The starting design was a 118-residue nanobody set against a DUF4279 domain-containing protein from Betaproteobacteria.

Target sequence: MSCILRVSGESLNVDSLLSEFQLEADRSWKKGEPRTLKGKLYTDSGANFVASGADLDEFNRQVNEATKYLEINAPVISEIVKFPGIQDAVLDFGVSLKEGYVTQFAYLPPKLIQLAASAGIGIEISHYACGNDDGEDS

Starting nanobody: QWQLVESGGGLVQAGGSLRLSCTASGFKARIAYAGWYRQTAGNEREWVAFIDLDGDTTYADSVKGRFTISRDNAKNTVYLQMNSLKPEDTAVYYCATEYYFHGYYYSWGQGTPVTVSS

All structures and binding effects described here were computed, not measured. Numbering is sequential along each chain and follows no antibody scheme.

The nanobody sat on the target mainly through CDR3. Its His102 lay against target Ile4 and Asp92 within a network of hydrogen bonds, while its Tyr100 and Phe101 rested on target Tyr128. Binder Tyr104 and Tyr105 met target Arg35 and Arg27, and binder Phe50, Ala96, Glu98 and Tyr106 gathered around Leu37 in a target loop. Each candidate was compared with the reference, meaning the best design up to that point.

## Candidate 1: E98V+Y100Q

With E98V+Y100Q, predicted binding moved downward. In the reference CDR3, Glu98 hydrogen-bonded to the backbone of target Leu37, and Tyr100 lay against target Tyr128. A valine side chain cannot hydrogen-bond, and glutamine has no ring. Either loss could have mattered, but the candidate could not be placed reliably on the target.

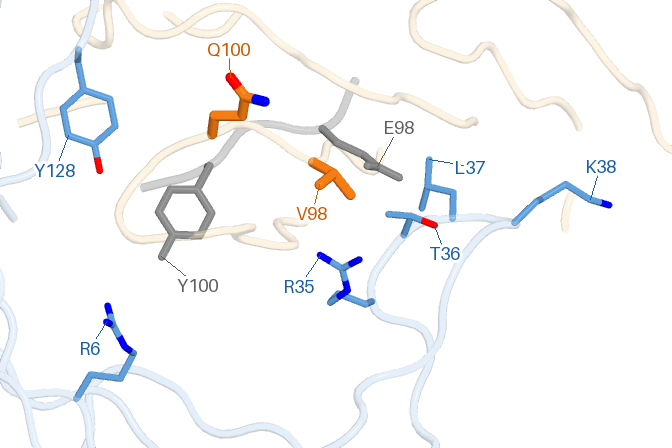
E98V+Y100Q near target Thr36, Leu37 and Tyr128, with old side chains gray, new ones orange and target residues blue. Dashes in these pictures mark polar contacts in a single prediction; some don't hold up in repeat predictions, and the text doesn't count them.

## Candidate 2: F50H+H102T

F50H+H102T lowered the modelled affinity. Phe50 in CDR2 had touched target Leu37 and Lys38, while binder His102 had hydrogen-bonded to target Asp92 and the Ser2 backbone. Threonine may be too short to span those partners, though no dependable complex emerged and the two effects could not be separated.

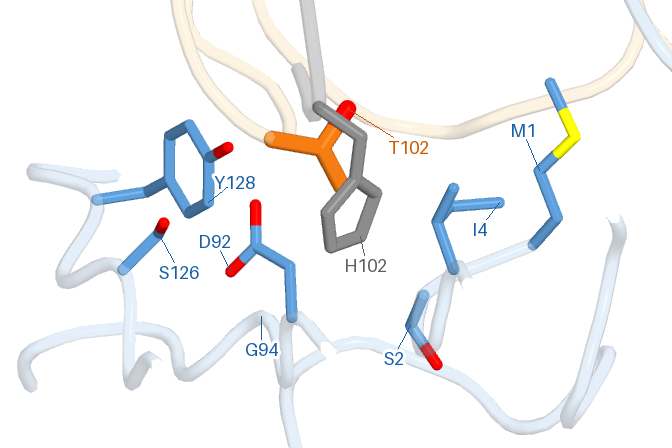
H102T among target Met1, Ser2, Ile4, Asp92 and Tyr128.

## Candidate 3: Y104W+Y106I

Y104W+Y106I far outperformed the reference in predicted binding. In CDR3, Trp104 stayed against target Arg35 without the tyrosine's hydrogen bond to it, and its backbone bonded to target Tyr42 instead of Arg27. Where Tyr106 had touched only target Leu37, Ile106 lay along the loop from Pro34 to Leu37. In CDR1, Lys28 moved from target Cys130 to Leu56, and binder Ala29 reached target Tyr128.

A compact branched side chain plausibly fitted the loop better, while the indole offered arginine a broad face, but this comparison could not divide the credit. Both substitutions were carried forward.

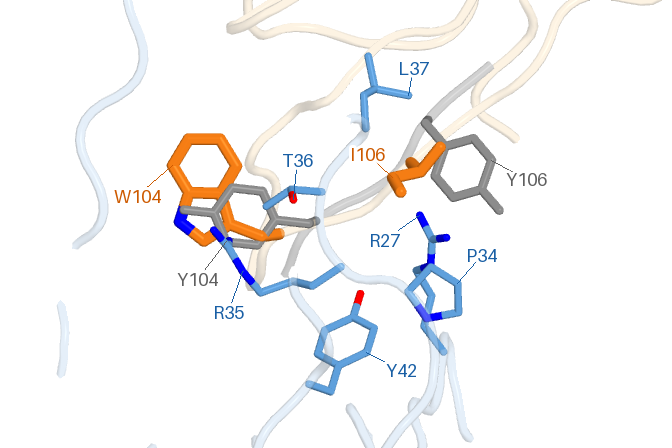
Y104W+Y106I with target Arg27, Tyr42 and the loop from Pro34 to Leu37.

## Candidate 4: I31F+T58E

For I31F+T58E, the direction of computed binding was upward. Thr58 in CDR2 had no lasting partner, whereas Glu58 formed a salt bridge with target Lys38. Position 31 in CDR1 made no consistent contact before or after. The charge pair is therefore the likelier explanation, although it was not tested alone. Both substitutions entered the reference.

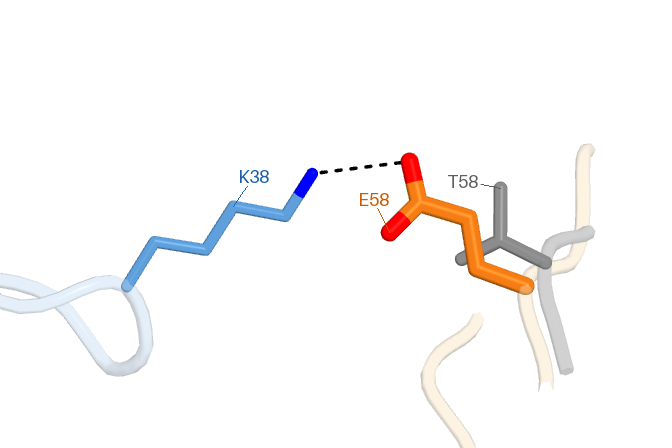
T58E beside target Lys38.

## Candidate 5: A29M

A29M sharply reduced the predicted affinity. The small Ala29 in CDR1 had rested on target Tyr128, but methionine found no stable contact. The binder shifted, bringing its Phe31 onto target Cys130 and breaking a hydrogen bond between its Tyr99 and target Arg27. There was probably too little room for a long side chain.

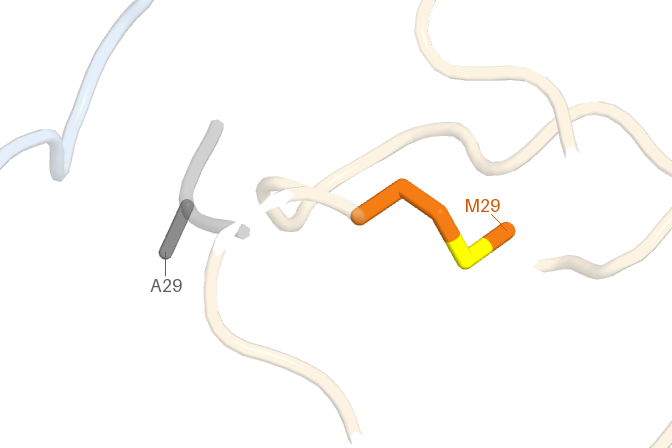
A29M, with the old binder laid onto the new pose and no target residue close enough to draw.

## Candidate 6: H102Y+Y105M

H102Y+Y105M fell far short of the reference in modelled binding. Besides replacing the histidine, it removed the CDR3 tyrosine that lay against target Arg27 and Trp29 and hydrogen-bonded to Asn48. Crowding at binder position 102 and the loss of a ring and hydroxyl at 105 are both plausible causes, but the complex was too uncertain to show either.

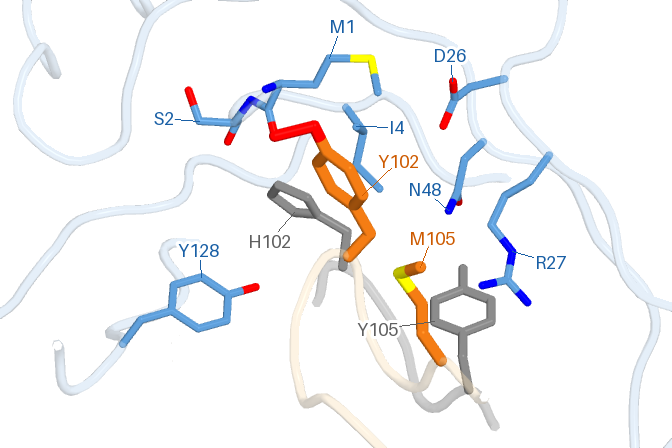
H102Y+Y105M near target Ser2, Ile4, Arg27, Asn48 and Tyr128.

## Candidate 7: H102Q+Y105I

Predicted binding went down with H102Q+Y105I. Gln102 preserved much of the histidine's network but lost target Asp92. Ile105 still touched target Arg27, though no longer Trp29 or Asn48, and binder Ala29, Tyr99 and Ile106 also lost contacts. Each replacement seems to have reproduced only part of the original chemistry.

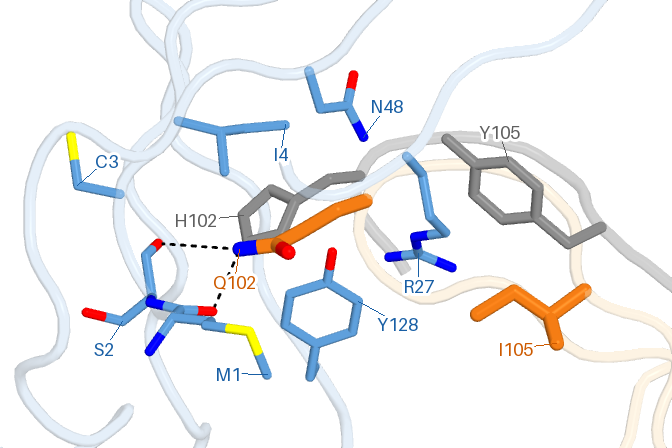
H102Q+Y105I with target Met1, Ser2, Ile4, Arg27 and Asn48.

## Candidate 8: A96R+H102W

A96R+H102W greatly lowered the expected affinity. In CDR3, a long charged side chain replaced the methyl group beside target Leu37, and a bulky indole replaced the histidine beside target Ile4 and Asp92. Either could have overfilled its site, although no trustworthy arrangement was available to inspect.

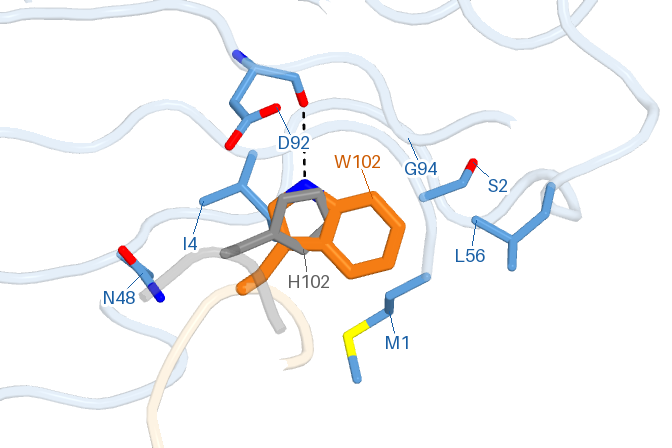
H102W among target Met1, Ile4, Asn48 and Asp92.

## Candidate 9: G35K

G35K sent computed binding steeply downward. Gly35 in CDR1 had only grazed target Leu37, and with lysine there the binder had no well-defined placement. A long, charged side chain presumably fitted poorly beside the leucine. A residue that makes little contact may still matter for the space it leaves.

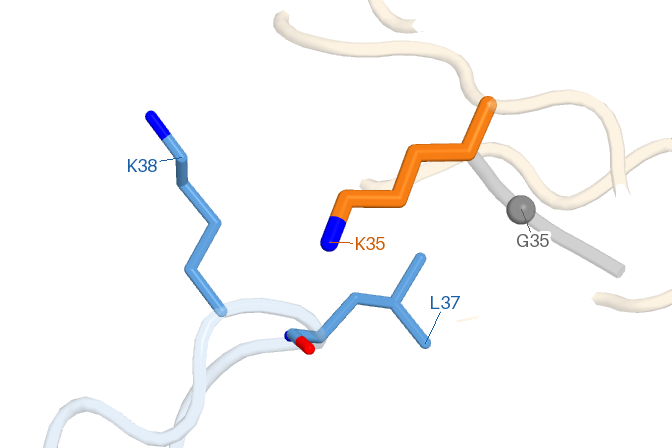
G35K near target Leu37 and Lys38.

## Candidate 10: A96I+Y105H

A96I+Y105H was predicted to bind far less well than the reference. Ile96 still touched target Leu37. His105 kept target Arg27 but lost Trp29 and Asn48, while binder Tyr99, Tyr100 and Trp104 lost or changed partners. The shorter ring may have unsettled CDR3, but so may the added bulk at position 96.

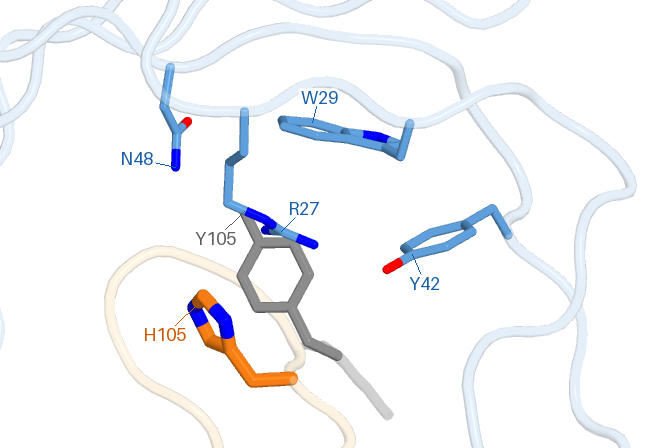
Y105H with target Arg27, Trp29, Tyr42 and Asn48.

## Candidate 11: I106Y

I106Y, a return to the starting residue, cut the modelled affinity heavily. Tyrosine touched target Arg35 and Thr36 but missed Pro34 and Leu37, and binder Tyr99 and Tyr105 lost hydrogen bonds. Because binder Trp104 remained, this candidate isolated the value of Ile106, whose shape apparently followed the target loop better than a flat ring did.

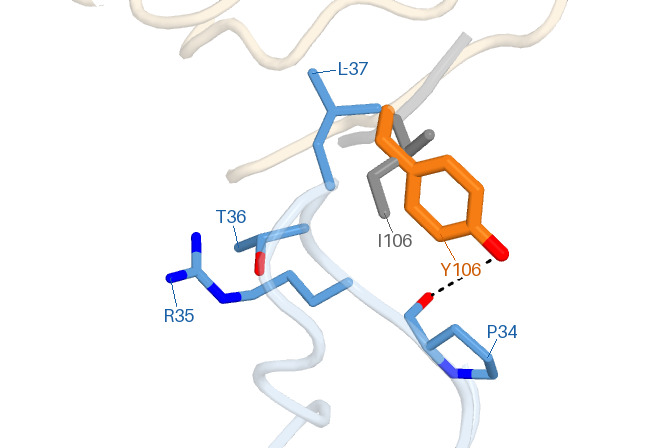
I106Y along target Pro34, Arg35, Thr36 and Leu37.

## Candidate 12: Y33L

With Y33L, predicted binding moved upward. In the reference CDR1, Tyr33 lay against target Leu37 and Lys38 and hydrogen-bonded to the lysine. Leu33 kept the packing and gave up the bond. The contacts alone do not explain the gain, though leucine may have better suited the nonpolar parts of those side chains. This candidate became the reference.

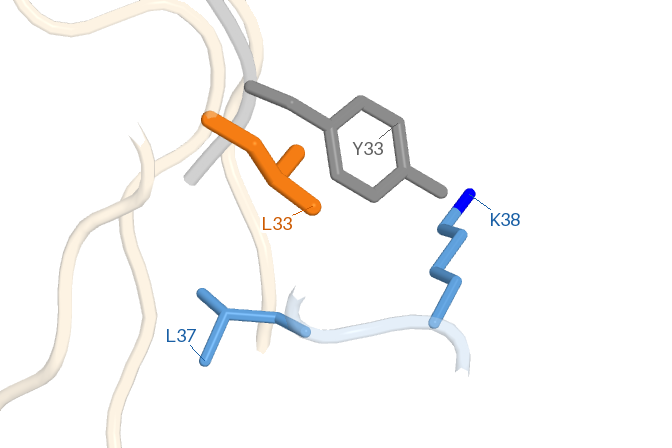
Y33L beside target Leu37 and Lys38.

## Candidate 13: Y99D

Y99D strongly decreased the computed affinity. Tyr99 in CDR3 had hydrogen-bonded to target Arg27, whereas aspartate held no regular contact. A new contact between framework Tyr37 and target Leu37 did not compensate. Although aspartate complements arginine in charge, it was probably too short to reach it.

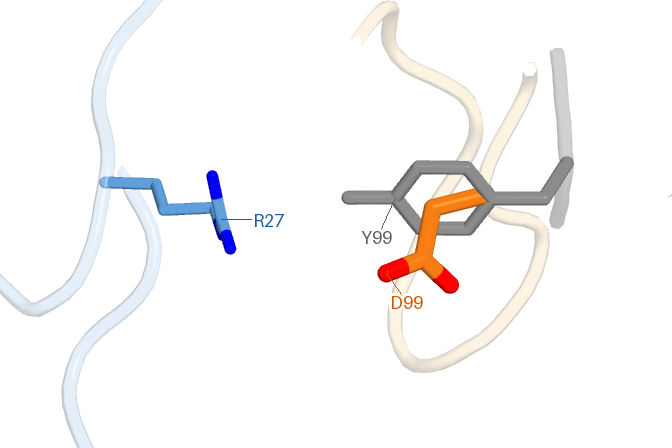
Y99D near target Arg27.

## Candidate 14: W104Y

The reversion W104Y trailed the reference by a wide margin in predicted binding. Tyrosine still lay on target Arg35, but its backbone bond switched from target Tyr42 back to Arg27. Binder Tyr99, His102 and Tyr105 each lost a contact. Trp104 thus mattered in its own right, perhaps by holding the rest of CDR3 in position.

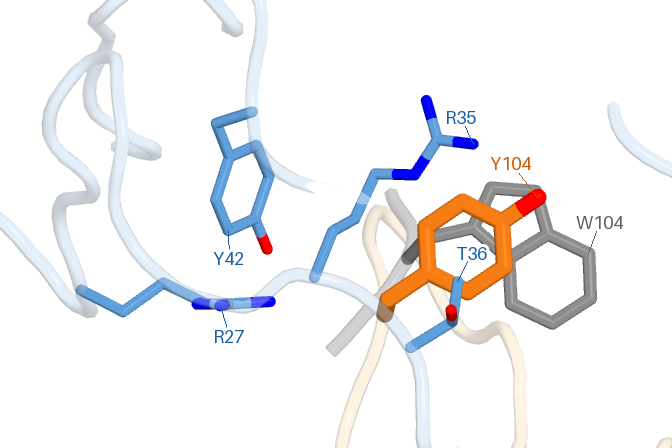
W104Y with target Arg27, Arg35, Thr36 and Tyr42.

## Candidate 15: H102Y+I106P

Modelled binding dropped steeply with H102Y+I106P. The complex was too poorly defined for new contacts to be read. Tyrosine may have disrupted the histidine's network around target Ser2 and Asp92, while proline, which restricts the backbone, may have bent CDR3 away from the target loop.

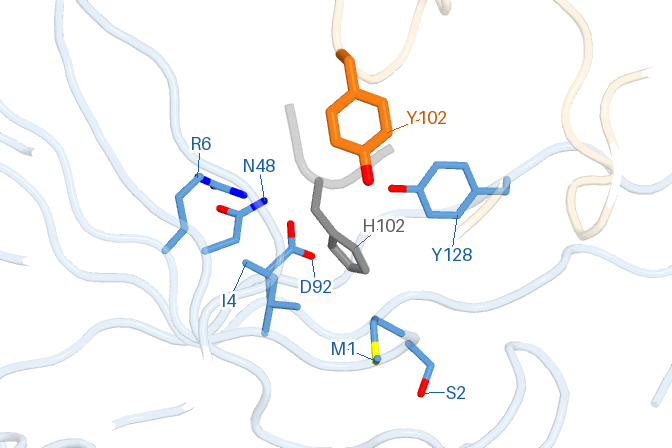
H102Y laid onto the earlier design's pose, near target Ser2, Ile4, Asp92 and Tyr128.

## Candidate 16: A29V+F101Y

A29V+F101Y made the predicted affinity much weaker. Phe101 in CDR3 had nestled among target Met1, Leu56 and Tyr128. Tyrosine kept only Met1 of these and hydrogen-bonded to target Ser2, while binder Val29 lost the alanine's contact with target Tyr128. The binder shifted, and its Leu33 left the target loop. New hydrogen bonds apparently did not repay the lost packing, whichever substitution caused the movement.

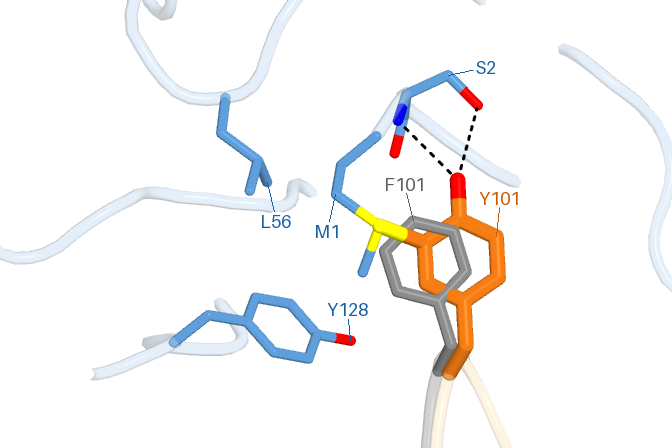
F101Y among target Met1, Ser2, Leu56 and Tyr128.

## Candidate 17: Y100L+I106L

Y100L+I106L stood far below the reference in computed binding. Leu100 only brushed target Tyr128, where the tyrosine had packed. Leu106 still covered the target loop and added a backbone bond to target Arg27. However, the binder moved, and its Leu33 and Phe50 came off target Leu37. The missing ring, the altered branching or both may have been responsible.

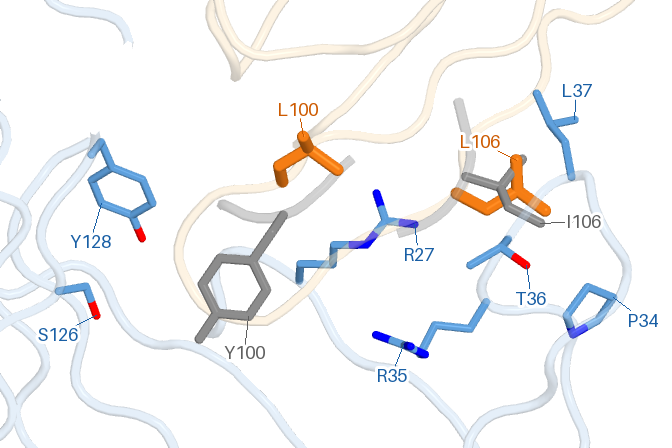
Y100L+I106L with target Arg27, Tyr128 and the loop from Pro34 to Leu37.

## Candidate 18: F50W

F50W left predicted binding about level. Phe50 in CDR2 had touched target Leu37 and Lys38, whereas tryptophan touched only the lysine. Its larger surface may have offset the lost contact. The reference kept phenylalanine.

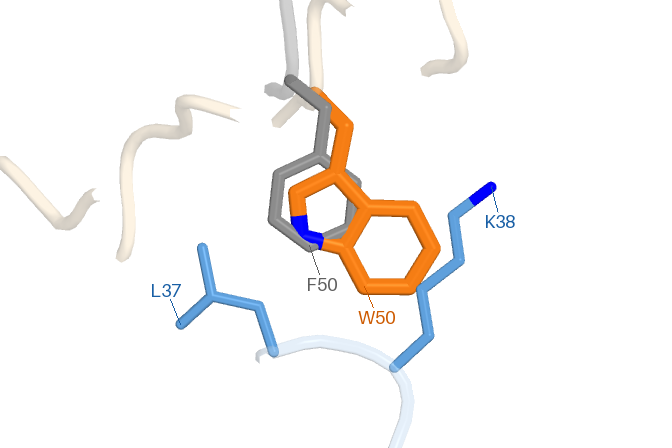
F50W beside target Leu37 and Lys38.

## The resulting design and what the target favors

The best design was candidate 12, which carried I31F+Y33L+T58E+Y104W+Y106I. It was predicted to bind far better than the starting nanobody, and its interface was modelled with confidence.

Final nanobody: QWQLVESGGGLVQAGGSLRLSCTASGFKARFALAGWYRQTAGNEREWVAFIDLDGDTEYADSVKGRFTISRDNAKNTVYLQMNSLKPEDTAVYYCATEYYFHGWYISWGQGTPVTVSS

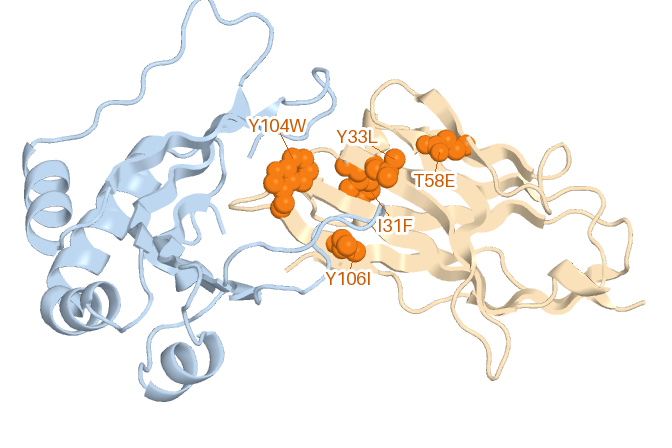
The whole final complex, with the target pale blue, the binder pale orange and side chains that differ from the start as orange spheres.

The predictions favor a binder that fits closely around the target loop from Pro34 to Lys38. The clearest evidence, from single substitutions, supports tryptophan at binder position 104, isoleucine at 106 and leucine at 33, each in preference to tyrosine. Glutamate at 58 probably helps by pairing with target Lys38, and binder position 50 accepts either phenylalanine or tryptophan.

They also favor keeping the rings of CDR3. Binder Tyr99 reaches target Arg27, which aspartate did not. Binder His102 links target Asp92 to the backbone of target Met1 and Ser2, binder Tyr100 and Phe101 cover target Tyr128, and binder Tyr105 spans target Arg27, Trp29 and Asn48. Apart from Tyr99, these were changed only in paired substitutions, as was binder Glu98 with its bond to the target loop, so their individual importance is inferred.

The predictions disfavor long side chains at binder Ala29 and Gly35, and possibly added bulk at Ala96. They also argue against replacing His102, since every candidate that did so fared worse, and against giving up close packing merely to gain a hydrogen bond.